# Designing a minibinder for a YCII-related domain

The target is a YCII-related domain-containing protein from an unclassified Nocardia.

Target sequence, possibly one domain of the protein: MPDNIRQFRKLPVEIMAAEFTGLIEPAREILGWITMCGGTARFVGPGTPHELRREDEQFAAAFLVIDTLEGPHRADIGDWIIRGVAGEFYPCKADIFDRTYEAVDEESDA

Starting binder: DEIEFLKEILEFLLKIFEELGDYELKKEFKKLVEKYIDEGDEKKLKKVIKNMISIIKLLAIENPEVAEKIKQ

Co-folded model of the target and the binder:
Amino acid sequence: MPDNIRQFRKLPVEIMAAEFTGLIEPAREILGWITMCGGTARFVGPGTPHELRREDEQFAAAFLVIDTLEGPHRADIGDWIIRGVAGEFYPCKADIFDRTYEAVDEESDA
Amino acid sequence: DEIEFLKEILEFLLKIFEELGDYELKKEFKKLVEKYIDEGDEKKLKKVIKNMISIIKLLAIENPEVAEKIKQ
């Protein structure tokens, strides 16, 4: 292998995350949380026109728009909203979230 | 000045949270807004305004009276 391509292991970190279920109260909690932390996000209701909707979208379902460090990103129902180690917010697909994170259980063996 | 204008908008939006019965978010946003006003941070105040409006629109789905006020 070239010397400039090296193997690394990521340091373990804990993050905060919330699932966007499409329900109003969980969405309220997410948007409030992002606001309190200095982030920007918004809710796009079912059927509401938006530039991030796809043309082939069969149902115009609700989604969130999360302002990430790389610009606005769409979070679909079922996605997780993650607050990264630098305090940045971004969406994450449920299958990826399940493979990369586990809940911190402080009641069991703490 | 622009901060005084933003304060008027924020006071109106906080009142709407009270009318929605969302005293928890009203309380938290009031503290956040007061902090940003003390810092003189117009950019952060504008961000909070945008987020508050989005949350109000979300909550207005369940409260048609508030939805009517927002359209005015």
């Amino acid at each position: 292998m070239p010397d400039n391509i090296r193997q690394f292991r990521k340091l373990p970190v804990e993050i905060m995350a919330a699932e966007f279920t499409g329900l109003i109260e969980p969405a309220r909690e997410i948007l409030g949380w992002i606001t309190m932390c200095g982030g920007t996000a918004r809710f796009v209701g079912p059927g509401t026109p938006h530039e991030l909707r796809r043309e082939d979208e069969q149902f115009a379902a609700a989604f969130l728009v999360i302002d990430t460090l790389e610009g606005p990103h769409r979070a679909d129902i079922g996605d997780w909203i993650i607050r990264g180690v630098a305090g940045e917010f971004y969406p994450c697909k449920a299958d990826i979230f399940d493979r990369t994170y586990e809940a911190v259980d402080e009641e069991s063996d703490a | 000045d622009e901060i005084e204008f933003l304060k008027e908008i924020l006071e109106f939006l906080l009142k709407i949270f009270e009318e929605l019965g969302d005293y928890e978010l009203k309380k938290e946003f009031k503290k956040l807004v007061e902090k940003y006003i003390d810092e003189g941070d117009e950019k952060k105040l504008k961000k909070v305004i945008k987020n508050m409006i989005s949350i109000i629109k979300l909550l207005a789905i369940e409260n048609p009276e508030v939805a009517e006020k927002i359209k005015q």

Every structure and binding outcome here comes from computation, not experiment.

## Candidate 1: D1M, K44Q, K50T

If these swaps are applied, binding is predicted to go up. In the binder's helix 3, K50 sits near target R42, a like charge. Threonine removes that pairing and grazes target T40, so relief of repulsion is a plausible reason. However, Q44 also gains a light touch on target G38, and no swap is tested alone. Position 1 makes no steady contact either way. This becomes the running best.

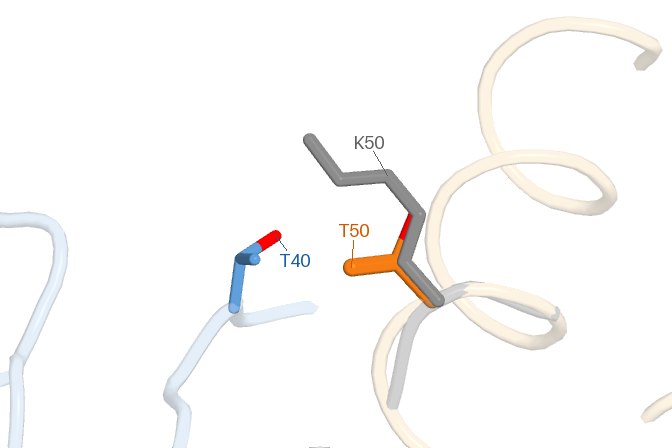
K50T beside target T40, with the old side chain gray, the new one orange and target residues blue. In every panel, a dashed line is a polar contact in that particular model; some don't hold up in repeat predictions, and the text doesn't count them.

## Candidate 2: L25I, F29Y, L58Y

Here is the call for this trio: predicted binding is sharply down, with no reliable pose. In the running best, L25 rests against target R28, F29 covers target G32, T35 and M36, and L58 nestles among target I24, A27, R28 and F43. Tyrosine may be too bulky for that last site, though any of the swaps could be responsible.

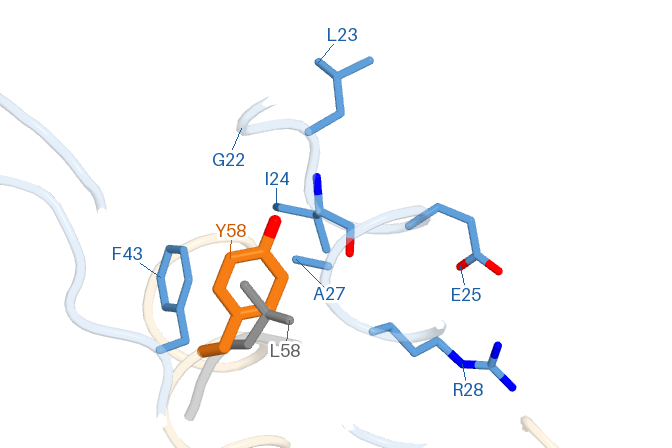
L58Y, laid onto the earlier pose, near target I24, A27, R28 and F43.

## Candidate 3: E24N, L59A, I61A

With these installed, the design is expected to be a far inferior binder, and its placement is uncertain. Asparagine cannot keep E24's salt bridge to target R28. The alanines trim L59, which meets the same arginine, and I61, which meets target I24 and F43. Charge pairing and hydrophobic coverage probably suffer together.

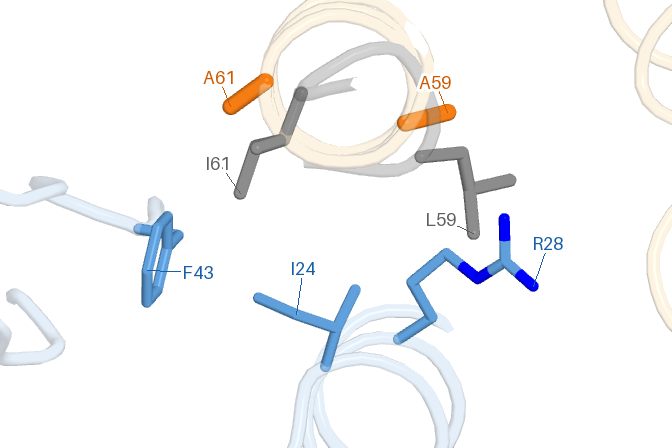
I61A and L59A with target I24, R28 and F43.

## Candidate 4: L20F

If L20F is applied, modelled binding falls steeply. Neither side chain at this helix 1 position contacts the target steadily, yet D22 loses its salt bridge to target R28, and L25 leaves that arginine too. The larger ring may displace the neighboring loop. New contacts from T50 to target T40 and R42, and from S54 to target F43, do not make up the loss.

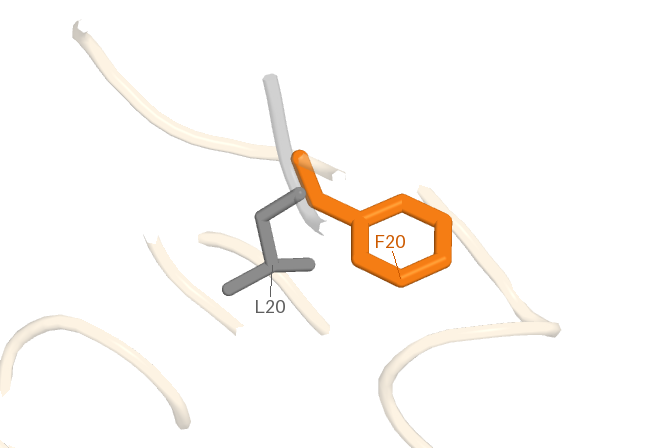
L20F, with no target residue close enough to draw.

## Candidate 5: E24Q, L25Q, N51Y

The call for these swaps is much weaker predicted binding, without a dependable pose. N51's amide hydrogen-bonds to target T35 and the backbone of target G39 and A41, a network that tyrosine is unlikely to reproduce. The glutamines also remove a charge and a hydrophobic side chain beside target R28, so the blame cannot be assigned.

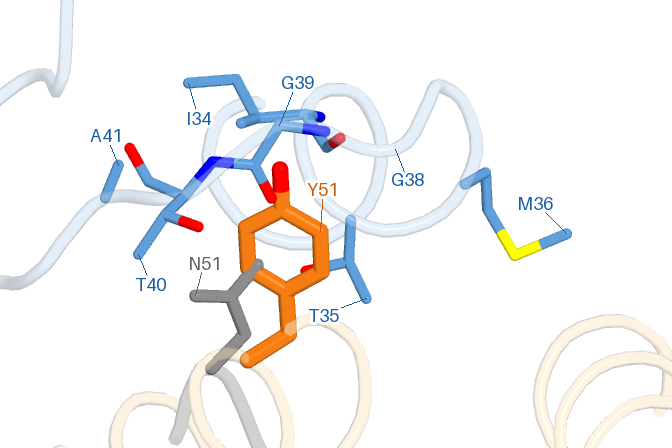
N51Y, laid onto the earlier pose, near target T35, G39 and A41.

## Candidate 6: K47S, T50A, I55N

With these in helix 3, the binder is predicted to prove far inferior, and the model cannot place it reliably. K47 only skims target G38 and T40, and T50 skims the same threonine, whereas I55 lies against target L31. A polar amide facing that leucine is the likeliest problem, though it is not isolated.

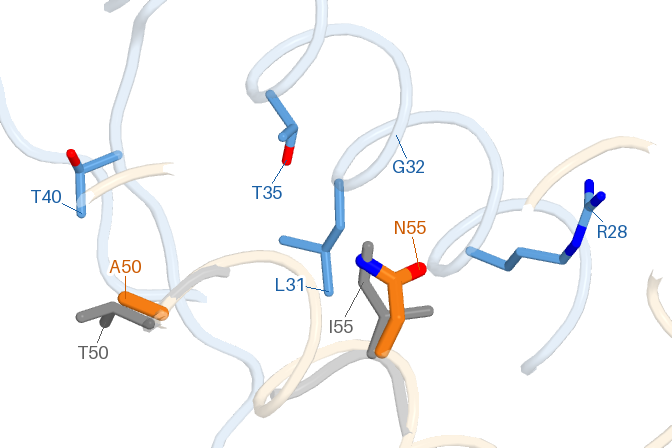
I55N and T50A, laid onto the earlier pose, near target L31, T35 and T40.

## Candidate 7: L25E, E28V, F29T

If helix 2 takes these swaps, binding is expected to go down. E25 forms a salt bridge with target R28, but D22 loses its own. V28 keeps contact with target M36, while T29 retains only a brush with target T35. Binder L32 also lets go of target M36, and V48 of target T35. Thinner packing on this target helix may outweigh the gains, which include Y23 against target R28.

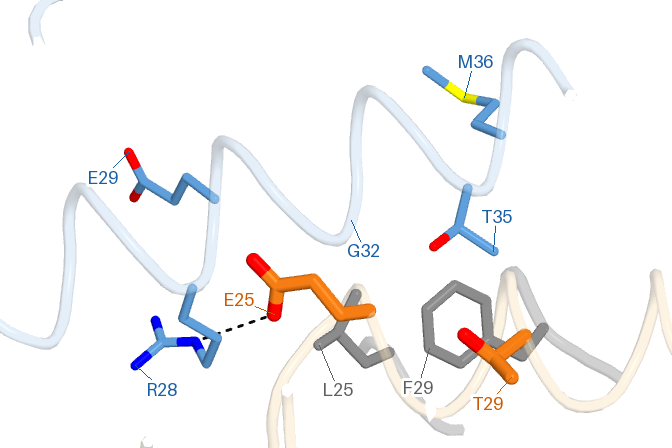
L25E and F29T with target R28, G32, T35 and M36.

## Candidate 8: D22E, K47F, L58I

Here the computed call is a large drop, with no trustworthy pose. Glutamate lengthens the side chain that pairs with target R28, and phenylalanine adds bulk near target G38 and T40. Isoleucine stays hydrophobic but branches nearer the backbone, which may fit poorly between target I24 and F43. Even conservative swaps can alter geometry, but these effects cannot be separated.

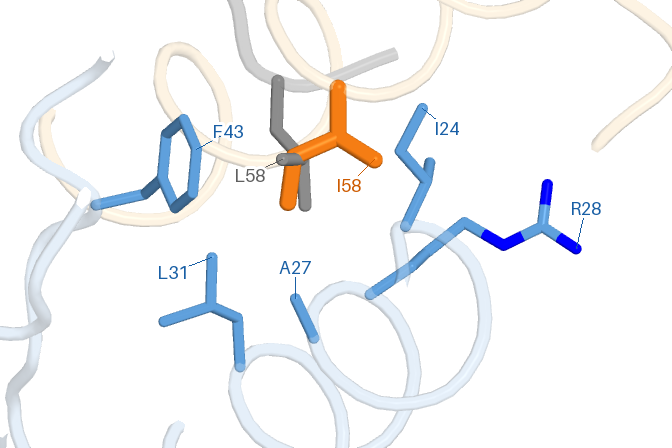
L58I among target I24, A27, R28, L31 and F43.

## Candidate 9: F29I

With F29I installed, the design is predicted to be a superior binder. The ring spans target G32, T35 and M36, whereas isoleucine meets only M36. Meanwhile T50 settles against target T40 and R42, and S54 against target F43. A smaller hydrophobic side chain may let helix 3 seat better. Candidate 4 makes the same gains, but here the hold on target R28 survives. This is the new running best.

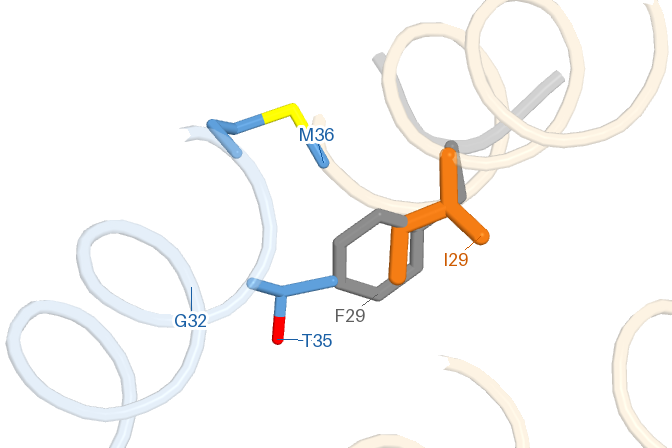
F29I with target G32, T35 and M36.

## Candidate 10: K46R

If K46R is applied, predicted binding stays about flat. This helix 3 position keeps its positive charge and makes no steady target contact either way. The running best keeps lysine.

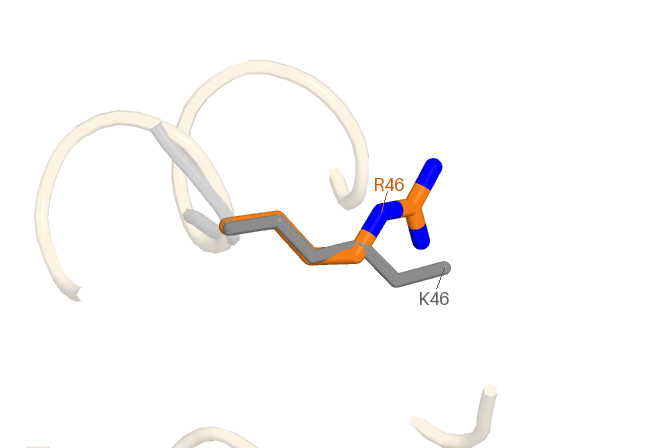
K46R, with no target residue within drawing range.

## Candidate 11: M52L

Here is the call for M52L: modelled binding is far down. Neither residue contacts the target steadily, but binder L25 loses its contact with target R28. Altered packing within the binder is one possible cause.

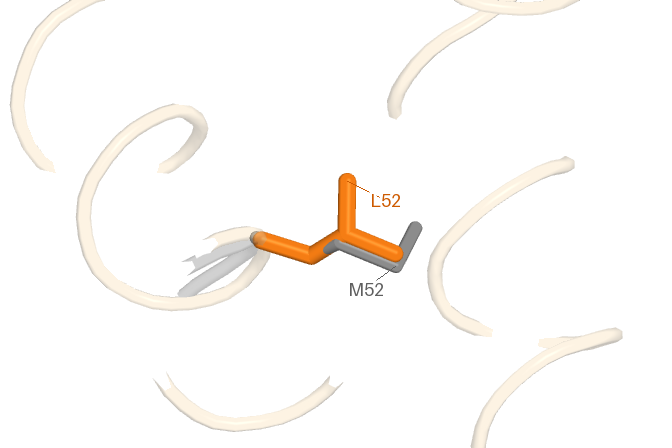
M52L, with no target residue near enough to show.

## Candidate 12: M52L, K57L, V66K

With these installed, the design is expected to be a roughly equivalent binder. L57 turns a glancing contact with target F43 into hydrophobic packing, while positions 52 and 66 make no steady contact. D22 and L25 release target R28, and Y23 steps in, lying against it and hydrogen-bonding to its backbone. Binder E24 also approaches the like-charged target E29.

K57L, V66K or both apparently offset the cost of M52L, with the new contact at F43 a plausible contributor. The running best is unchanged.

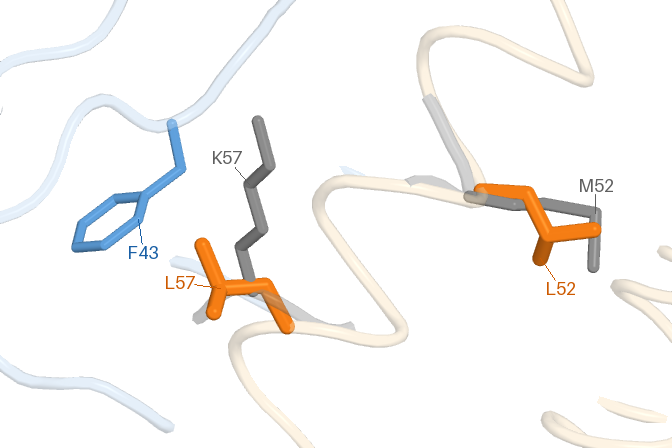
K57L and M52L, with target F43.

## Candidate 13: D22Q, E28R, K57F

If these swaps are made, binding is predicted to plunge. Q22 still touches target R28 but cannot form the salt bridge. The binder's new arginine keeps contact with target M36, while F57 makes no steady contact. L25 also loses target R28, and S54 loses its packing against target F43. The missing charge may matter, but it is one change among several.

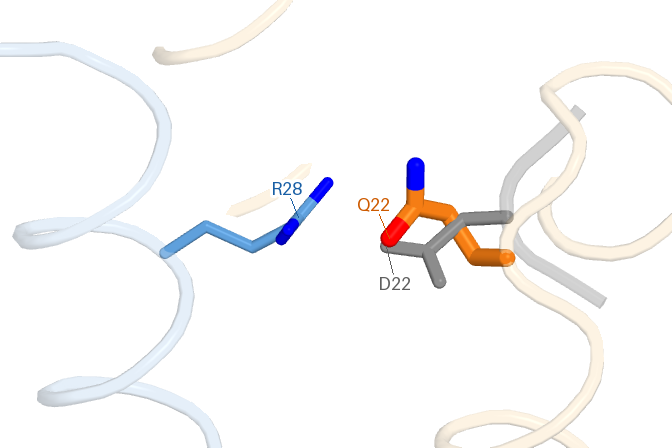
D22Q beside target R28.

## Candidate 14: D22K

The call for D22K is a steep fall in predicted binding. Lysine replaces the salt bridge with a positive charge close to target R28, and S54 again loses its packing against target F43. This lone swap supports the inference that the loop suits an acidic residue here.

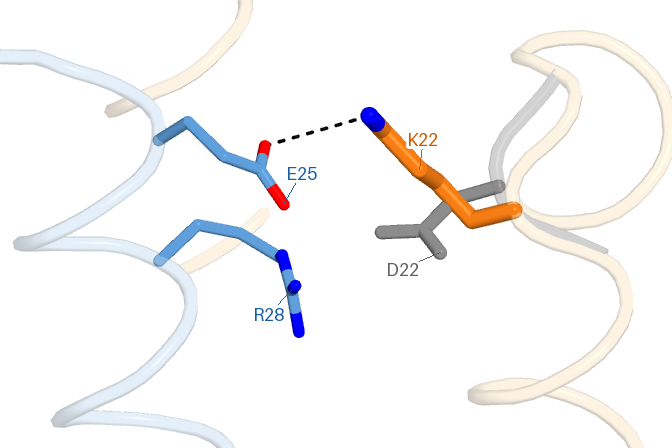
D22K near target E25 and R28.

## Candidate 15: E28M, S54Y, L58Y

With these in place, the binder is modelled as far inferior, with no settled pose. E28 had met target M36. The small S54 fits against target R42 and F43 and hydrogen-bonds to the latter's backbone, so tyrosines here and at neighboring position 58 probably crowd the strand. Both candidates containing L58Y fare badly, but neither isolates it.

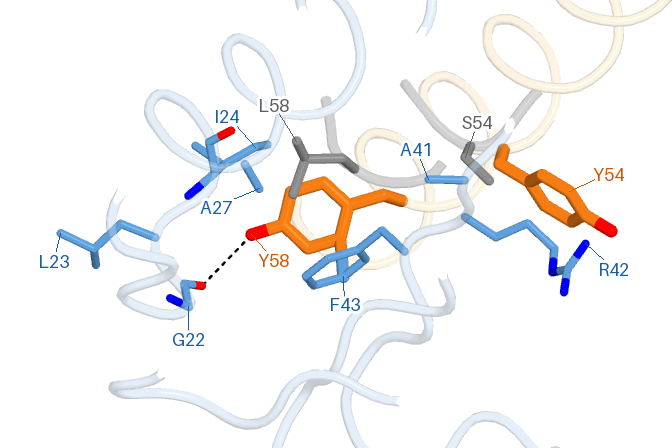
L58Y and S54Y with target I24, A27, R42 and F43.

## Candidate 16: E11D

If E11D is applied, computed binding stays about level. The swap shortens an acidic side chain in helix 1, where neither version steadily reaches the target. It is not carried forward.

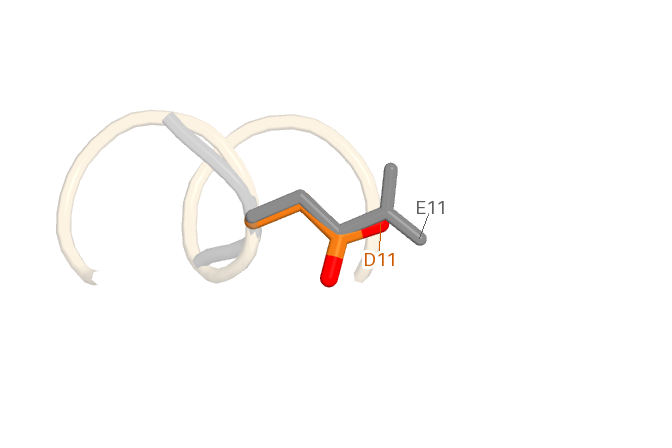
E11D, with no target residue close enough to draw.

## Candidate 17: E2S

Here is the call for E2S: predicted binding is essentially flat. A charge disappears from the start of helix 1, but neither residue has a steady target partner. The running best stands.

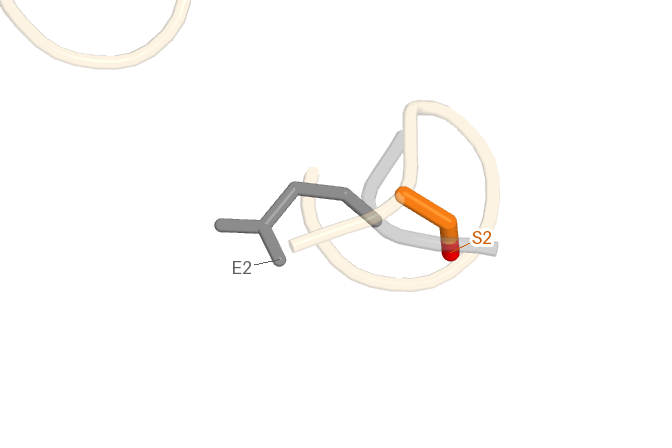
E2S, with no target residue within drawing range.

## Candidate 18: L25A

With L25A installed, the design is expected to prove a far inferior binder. Leucine lies against target R28 and G32, while alanine only grazes target M36, and D22 loses its salt bridge. Target R28 instead engages binder Y23 and E62, without rescuing the prediction. Leucine's bulk probably helps support the arginine where D22 can reach it.

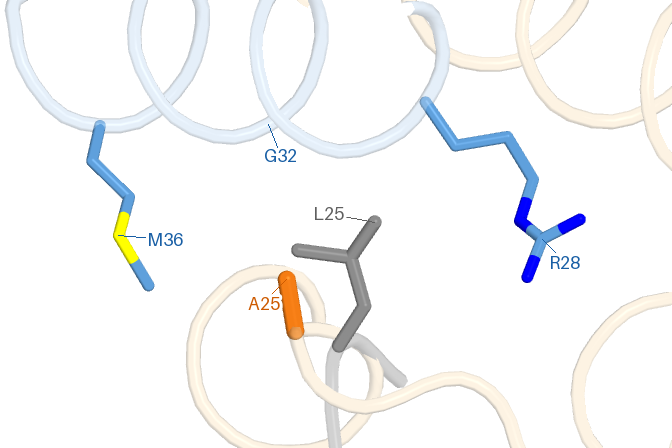
L25A with target R28, G32 and M36.

## What this target wants

The overall best is candidate 9, carrying D1M, F29I, K44Q and K50T. It is predicted to bind far better than the start, with a confidently modelled interface.

Final binder: MEIEFLKEILEFLLKIFEELGDYELKKEIKKLVEKYIDEGDEKQLKKVITNMISIIKLLAIENPEVAEKIKQ

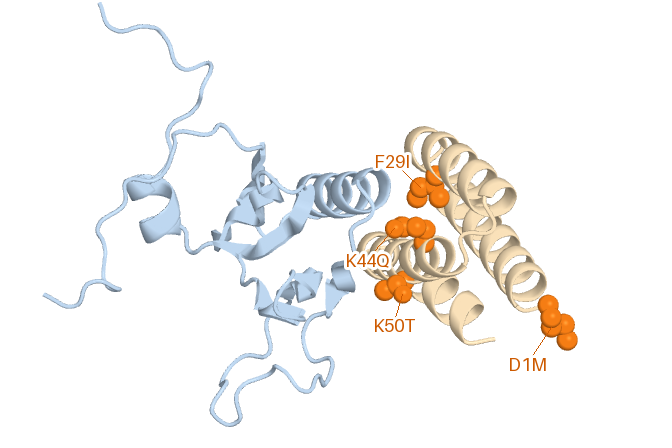
The final complex, with the target pale blue, the binder pale orange and the side chains changed from the start as orange spheres.

Around target R28, the predictions favor acidic D22 and hydrophobic L25, both supported by single swaps, with L59 alongside. At target M36, they prefer isoleucine to phenylalanine at binder position 29, while E28 and L32 complete the coverage.

Helix 3 carries the rest, although the evidence comes from modelled contacts and combined swaps. The favored design keeps hydrophobic V48 against target T35, I55 against target L31, and L58 and I61 against target I24 and F43. Along the target strand, it uses small, uncharged T50 and the hydrogen bonds of N51 and S54.

The predictions disfavor positive charge at binder position 22 and probably 50, shrinking L25, and probably tyrosine at 51, 54 or 58. They tolerate the swaps tried at 2, 11 and 46, but L20F and M52L alone are costly despite making no steady target contact.